Biochemist: A tyrosine sits midway along a target strand that the binder flanks on both sides. The target is a DUF3718 domain-containing protein from Bowmanella: MLALKKLTCALVLCSPLYVSAKPLYVPTDDSIGTRLCVSAAMDIPIRFHRLQQHSGLTLSYIAKELRCNGESIGDFAYEAGNTYVAKRLNRHNPKATYTEIKDIAKQKDADKEKIIHVSGS

The starting design is an 88-residue minibinder: ENNFYYKIRVLLSEDQSIVLRPYKNKKKVEITYKDYNGKILKPSERKSGISPKKLKQVKKLMKKQLKSKSKRSYSRYEFVDGKLIRVD

Here is the predicted structure of the unmutated complex.
Amino acid sequence: MLALKKLTCALVLCSPLYVSAKPLYVPTDDSIGTRLCVSAAMDIPIRFHRLQQHSGLTLSYIAKELRCNGESIGDFAYEAGNTYVAKRLNRHNPKATYTEIKDIAKQKDADKEKIIHVSGS
Amino acid sequence: ENNFYYKIRVLLSEDQSIVLRPYKNKKKVEITYKDYNGKILKPSERKSGISPKKLKQVKKLMKKQLKSKSKRSYSRYEFVDGKLIRVD
């Protein structure tokens, strides 16, 4: 029992640094549409849901009408990697299909914290 | 209007992509270059493009997907040695 704390802590976490950029989403204004867009990109589903309820807007209206940097909010969320929120939103867009294709060299740069300025309307 | 609900996005670099959307009632495809903020890129701002061979494969995939009547889906592909391969 005595040697228990030896090697154990050290190896757990150097989180892999392979990070493709996880962009930071920054609102360009304080409108509810912009807040919903930022939340759809960055928030866990329960926080997005709370904001959507607070907004007084239905999920269906948001999914169909709200544009995030010119894209549907569901697609915007999917591009941000927020797959659960994206799927929930896109249930309200009939026959929506989104395909992402990589045509880039492998990324090894962990350098970029990209800042995406978000406008929701 | 329905072009908004159907698209293929091709990531060309870390910060630039093209978005393809079918025109309704036509074989034409709308192609838009965008940066990671969603800004539409002028020709002078574009760092890279897609080769005609690759574009043909992407258009073929789009045509196949448009024939499918299944529920909406997300999918992910990569070009591997010039061939379009599904990876999800």

How do they meet?

Structural biologist: That tyrosine is the target's Y98. Binder strands around K7 and S75 pair with its strand through backbone hydrogen bonds. All the structures and outcomes we discuss are computed, and none is measured. Each round compares substitutions in the binder with the reference, the best design so far.

Biochemist: Take Y74F. The binder's tyrosine lies against target Y78, A86, N90 and Y98, and hydrogen-bonds to N90.

Structural biologist: The score is about level, so the starting design remains the reference. Phenylalanine loses the hydrogen bond, keeps those neighbours and adds target K87, suggesting the hydroxyl is dispensable.

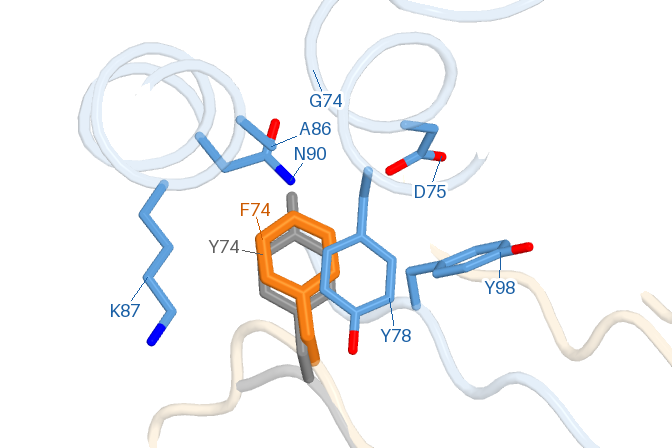
Y74F, with the old side chain gray, the new one orange, and target residues including Y78, N90 and Y98 blue. These views use one predicted model apiece and draw its polar contacts as dashes; the text follows the consensus of the predictions, so the two can differ.

Biochemist: What about E14I+K34Q+I50V? Binder E14 and K34 form salt bridges with target K114 and E71 respectively, while I50 grazes target D103.

Structural biologist: That combination is inferior by the score and has no reliable predicted placement. Removing two charge pairs may be responsible, but no substitution is isolated.

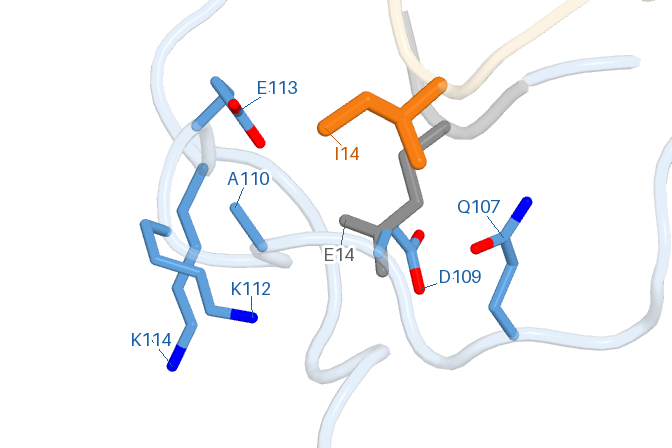
E14I near target D109, K112 and K114.

Biochemist: And E14D alone? Besides its salt bridge, the glutamate has a backbone hydrogen bond to target K114.

Structural biologist: It scores about the same. Aspartate keeps the backbone bond, loses the bridge and approaches the like-charged target D109, while binder L11 gains contact with target I104. That bridge appears to matter little.

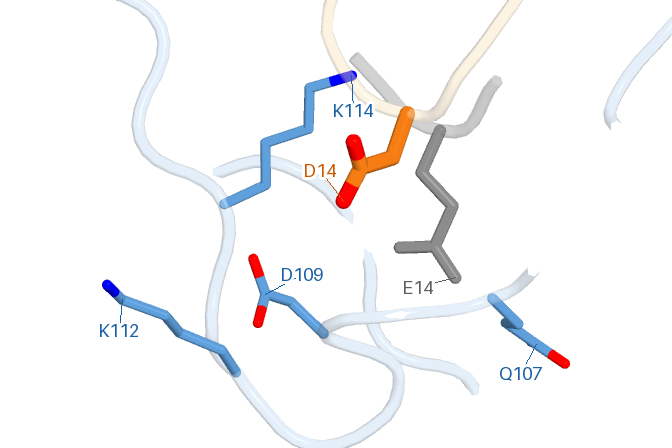
E14D beside target D109 and K114.

Biochemist: S73Q changes a loop serine whose backbone pairs with target Y98. What happens?

Structural biologist: It is superior by the score and becomes the reference. Glutamine keeps the pairing, rests against target N90 and hydrogen-bonds to the backbones of N90, N93 and A96. Its longer amide side chain probably secures a target loop beyond serine's reach.

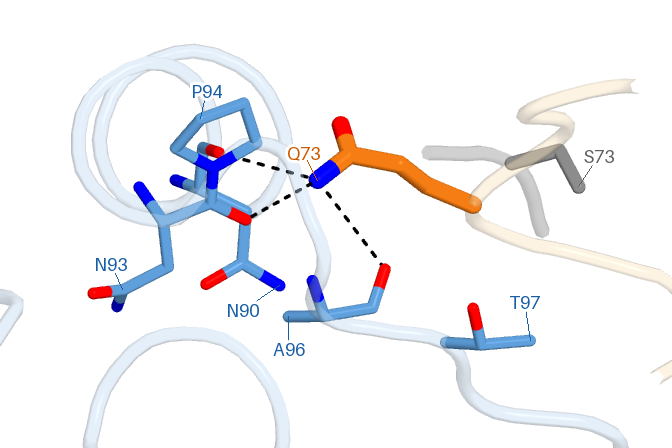
S73Q among target N90, N93 and A96.

Biochemist: How does V10M fare? This first-strand valine rests on target I101.

Structural biologist: By the score, it is inferior. Methionine touches target I101 and D103, but binder L11 loses target I104 and binder Y77 loses I101. A long, flexible chain may disturb packing that the strand-favoring valine supports.

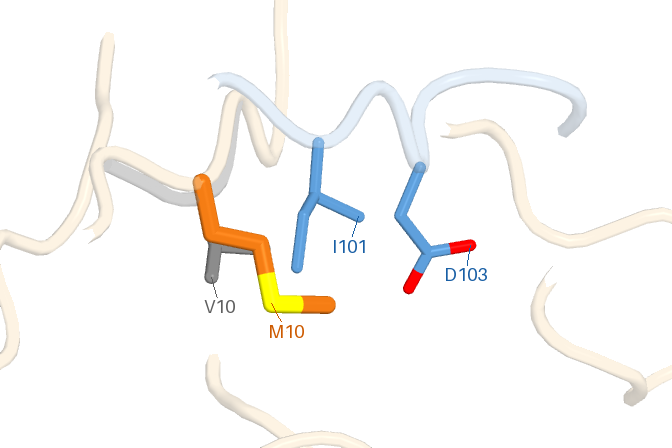
V10M beside target I101 and D103.

Biochemist: Consider Y6F+I8Q+R76H. Binder Y6 touches target T97, and I8 touches target T99 and I101. Binder R76 contacts and hydrogen-bonds to target Y78, and bridges to E100.

Structural biologist: The score hardly moves. Binder F6 and Q8 only graze the target, and K7 loses target D75. Histidine still bonds to target Y78 and touches E100. The contacts don't explain why the losses cost so little.

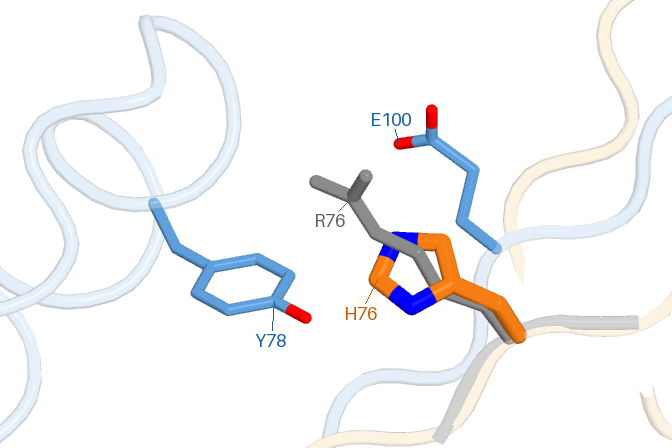
R76H with target Y78 and E100.

Biochemist: What if R76N alone replaces that arginine beside target Y78 and E100?

Structural biologist: It roughly ties with the reference. Asparagine retains only the hydrogen bond to Y78, so the salt bridge from this position seems optional.

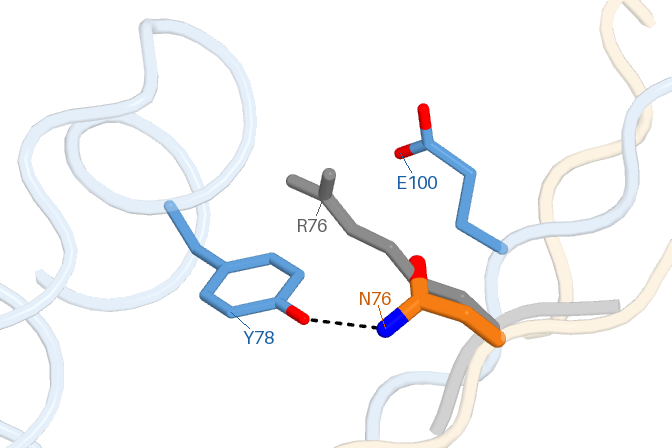
R76N with target Y78 and E100.

Biochemist: Q65H alters a helix residue that hydrogen-bonds to target T99. How does it compare?

Structural biologist: The variant is inferior by the score. Histidine keeps that bond and adds packing, yet binder Q73 and Y74 lose their bonds to the target backbone at A96 and A86, and binder F4 leaves target S72. The rigid ring may nudge its surroundings out of position.

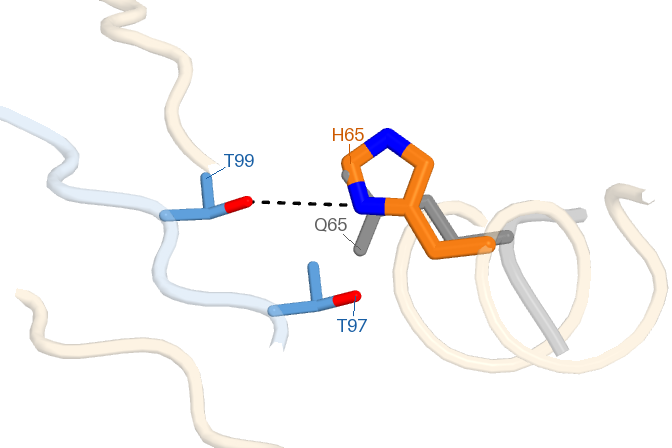
Q65H near target T97 and T99.

Biochemist: And Y74S? In this reference, the tyrosine nestles among target Y78, A86, K87, N90 and Y98, hydrogen-bonding to N90 and the A86 backbone.

Structural biologist: It is far inferior by the score, and no dependable arrangement emerges. Serine offers a hydroxyl but cannot fill the space between the target's helices and strand, so the ring is probably an anchor.

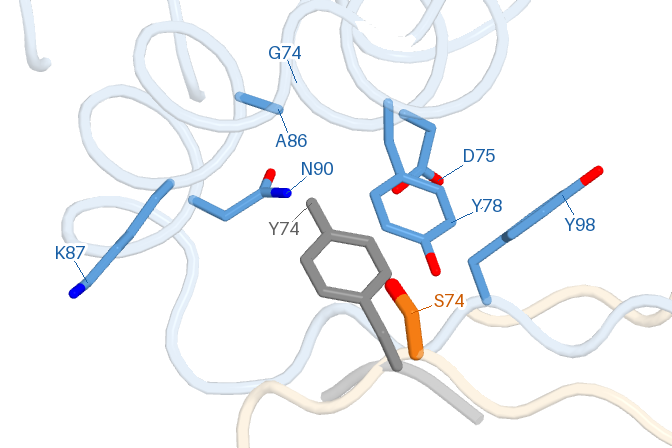
Y74S amid target Y78, A86, N90 and Y98.

Biochemist: What of L11V+Q73P+Y74F? Binder L11 touches target E100 and I104 and pairs with the I101 and D103 backbones. Binder Q73 holds the target loop, and Y74 occupies that pocket.

Structural biologist: Together they leave the score essentially unchanged. Valine preserves leucine's contacts and phenylalanine fills the pocket, while proline keeps only the backbone pairing with target Y98. Gains and losses might cancel, but they can't be separated here.

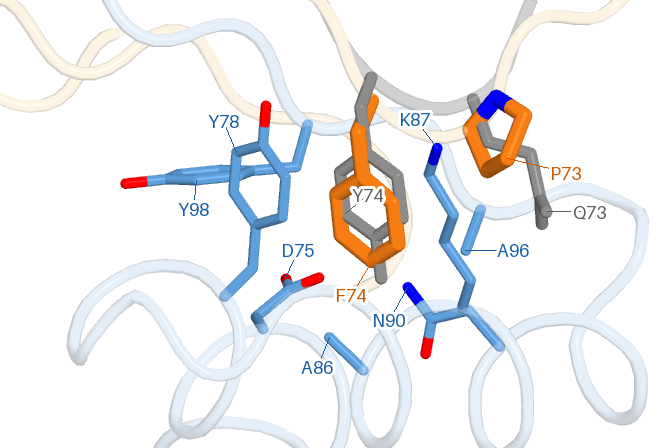
Y74F and Q73P near target Y78, N90, A96 and Y98.

Biochemist: Then I8G+R72L+Q73Y? Binder I8 covers target T99 and I101, R72 brushes target T97, and Q73 bonds to the target's loop backbone.

Structural biologist: This set is far inferior by the score, with no trustworthy placement. Glycine removes packing and may loosen the strand, while tyrosine cannot reproduce glutamine's amide bonds. Any of the three could contribute.

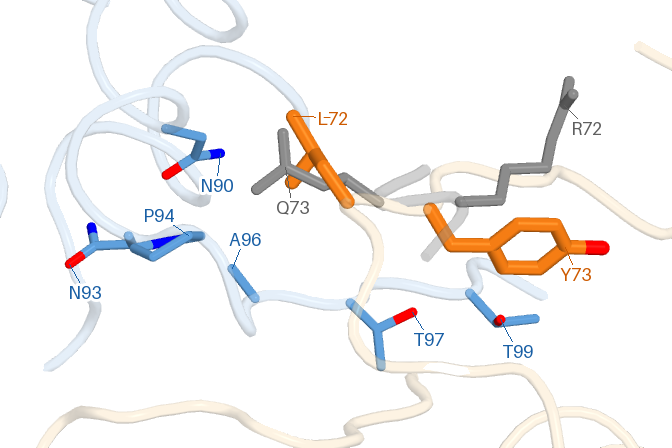
Q73Y and R72L near target N90, N93, A96 and T97.

Biochemist: How about Y74F on the reference carrying S73Q? The pocket tyrosine here bonds to target N90 and A86.

Structural biologist: Now it is superior by the score and is carried forward. Phenylalanine keeps the packing without either hydrogen bond. The same substitution is neutral in the starting design, so context appears to matter. Perhaps the hydroxyl is less useful once binder Q73 engages N90, though the contacts don't settle it.

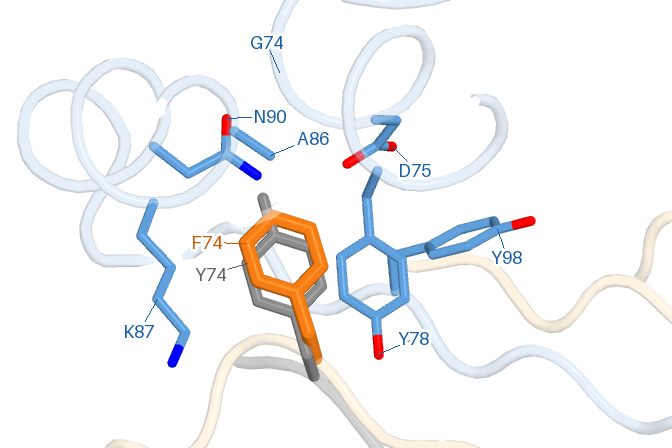
Y74F among target Y78, A86, K87, N90 and Y98.

Biochemist: Take R9K+V10N+R76Y. Binder R9 pairs with the target strand, lies on Y98 and bridges to target E79 and E100. Binder V10 touches target I101, and R76 meets target Y78 and E100.

Structural biologist: The result is far inferior by the score, and its contacts can't be assigned with confidence. Placing polar asparagine against I101 while removing both arginines near E100 plausibly undermines the strand pairing, though the blame can't be divided.

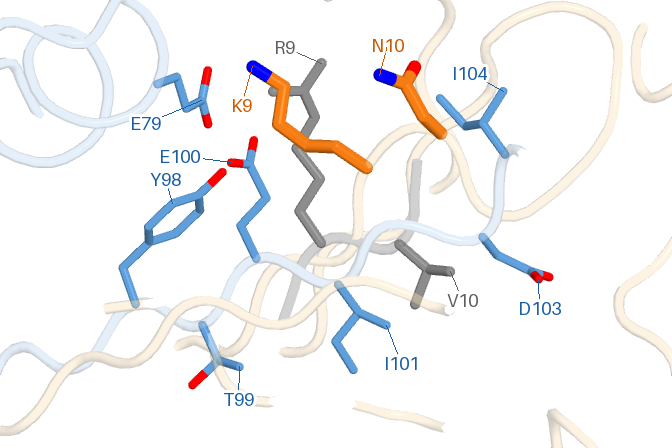
R9K and V10N, laid onto the earlier design's pose, beside target E79, Y98, E100 and I101.

Biochemist: What does F79Y do? The binder's phenylalanine lies against target I101 and D103 and pairs with the K102 backbone.

Structural biologist: It is on a par with the reference. Tyrosine keeps the packing, but the backbone pairing drops out, as does binder Y77's contact with I101. The hydroxyl brings no evident benefit.

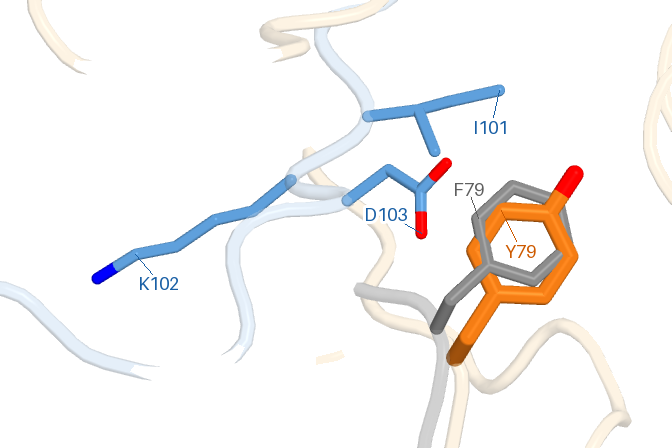
F79Y beside target I101, K102 and D103.

Biochemist: And S13G+E14D+Q73E? Binder S13 skims target I104, E14 bonds to target K114 near the like-charged D111, and Q73 engages target N90, N93 and A96.

Structural biologist: By the score, that is far inferior. Glycine still skims I104, aspartate grazes target K108, and binder D15 takes up the K114 bridge. Glutamate keeps only the pairing with target Y98. It lacks glutamine's hydrogen-bond donor for backbone carbonyls, a plausible cause, although Q73E isn't isolated.

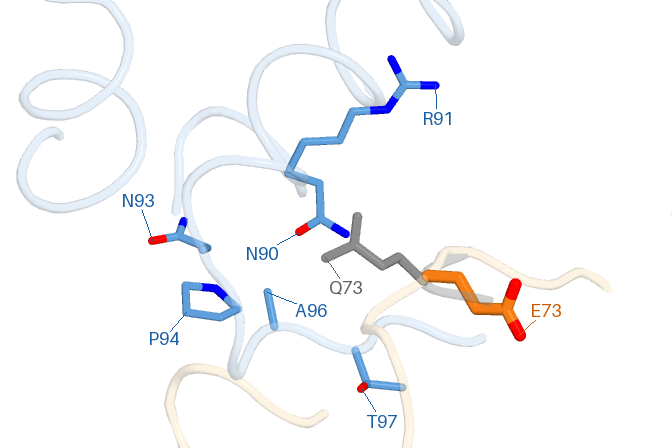
Q73E near target N90, N93 and A96.

Biochemist: How does Y6V+S13G+F79Y compare? The old residues touch target T97, I104 faintly, and I101 through D103, respectively.

Structural biologist: It comes out superior by the score, and all three enter the reference. Valine only brushes T97, glycine has no lasting contact, and tyrosine keeps both packing and backbone pairing. Binder D15 bridges to target K114 as E14 lets go. Glycine might let that turn rearrange, but the credit belongs to the set.

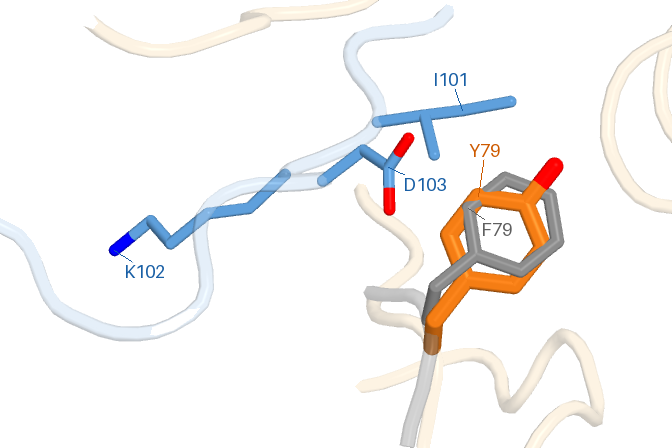
F79Y alongside target I101, K102 and D103.

Biochemist: What about E14D here, where the glutamate has no persistent target partner?

Structural biologist: There is no appreciable change in score. Aspartate finds no partner either, consistent with a peripheral position.

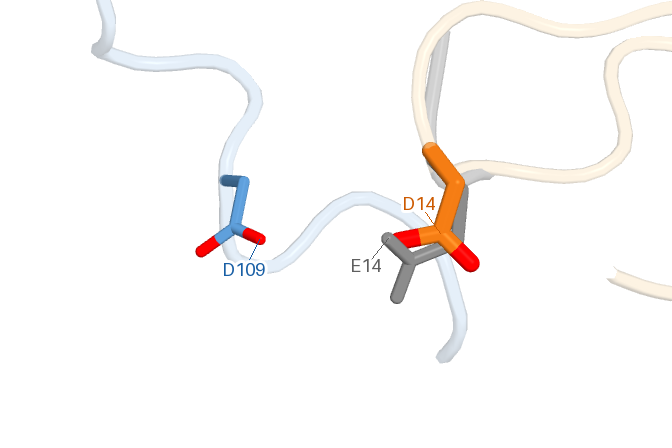
E14D with target D109.

Biochemist: Consider L11F+P43K+V58I. Binder L11 now touches target E100 and K102 and pairs with I101. Binder P43 has no regular contact, and V58 reaches target I101 from the helix.

Structural biologist: This design is superior by the score and takes over as the reference. Phenylalanine spans target E79, E100 and I104, with backbone bonds to I101 and D103. Isoleucine stays on I101, lysine remains unengaged, and binder R9 gains a bridge to target E71. Fuller packing may explain the gain, though no substitution is tested alone.

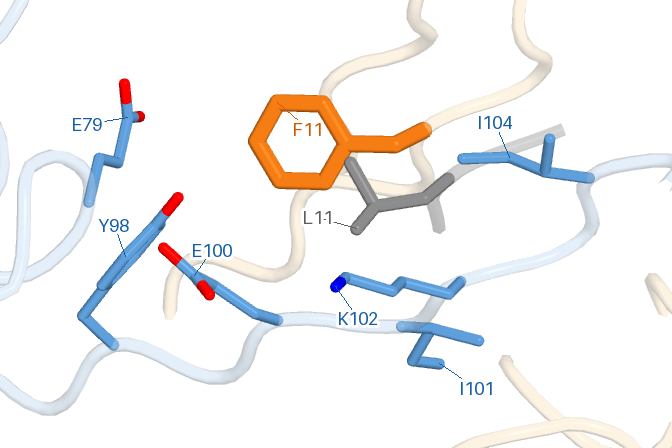
L11F among target E79, E100 and I104.

Biochemist: And E78W? That binder strand glutamate only just reaches target K102.

Structural biologist: The two designs score about equally, so the reference stands. Tryptophan contacts target I104 and binder F11 bonds to target Q107, but binder Y79 loses target I101 and Q73 loses its bond to target A96. These and other shifts may offset each other.

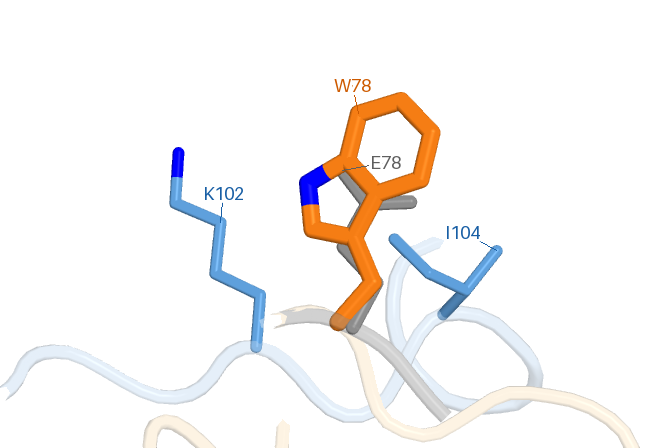
E78W near target K102 and I104.

Biochemist: Which design is best overall?

Structural biologist: The one carrying Y6V+L11F+S13G+P43K+V58I+S73Q+Y74F+F79Y. It is far superior to the start by the score, and its interface is confidently predicted. Its sequence is: ENNFYVKIRVFLGEDQSIVLRPYKNKKKVEITYKDYNGKILKKSERKSGISPKKLKQIKKLMKKQLKSKSKRQFSRYEYVDGKLIRVD

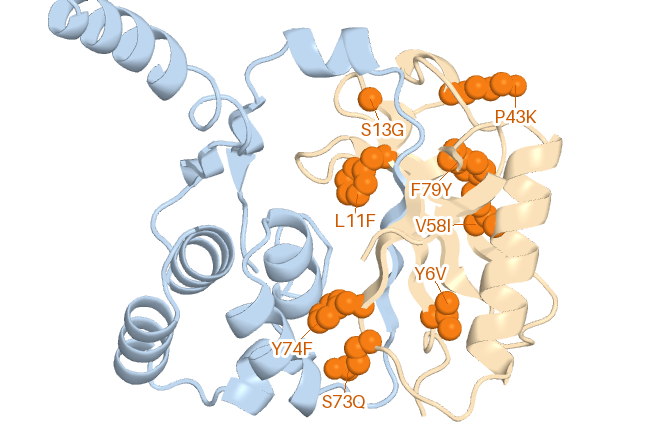
The whole final complex, with the target pale blue, the binder pale orange and side chains that differ from the start as orange spheres.

Biochemist: So what does this target want from a binder?

Structural biologist: The predictions favor backbone pairing along both edges of the target's T97 to D103 stretch, supplied by binder positions 5 to 11 and 73 to 79. They favor an aromatic ring at binder 74, between target Y78, N90 and Y98. Phenylalanine is preferred there when position 73 is glutamine, whose amide can bond to the target's loop backbone.

In the modelled interface, binder I8, V10, I58, Y79 and L84 surround target I101 with hydrophobic surface, and binder F11 extends the packing to target I104. Binder Q65 and S75 hydrogen-bond to target T99, while the basic K7, R9, R21 and K34 face the target's acidic patch of E71, D75 and E79. Binder positions 14, 76 and 78 tolerate the single substitutions tried.

The predictions disfavor serine at binder 74, methionine at 10 and histidine at 65. Less certainly, because the evidence comes from combinations, they also argue against glutamate or tyrosine at 73, glycine at 8, asparagine at 10, and removing several salt bridges at once.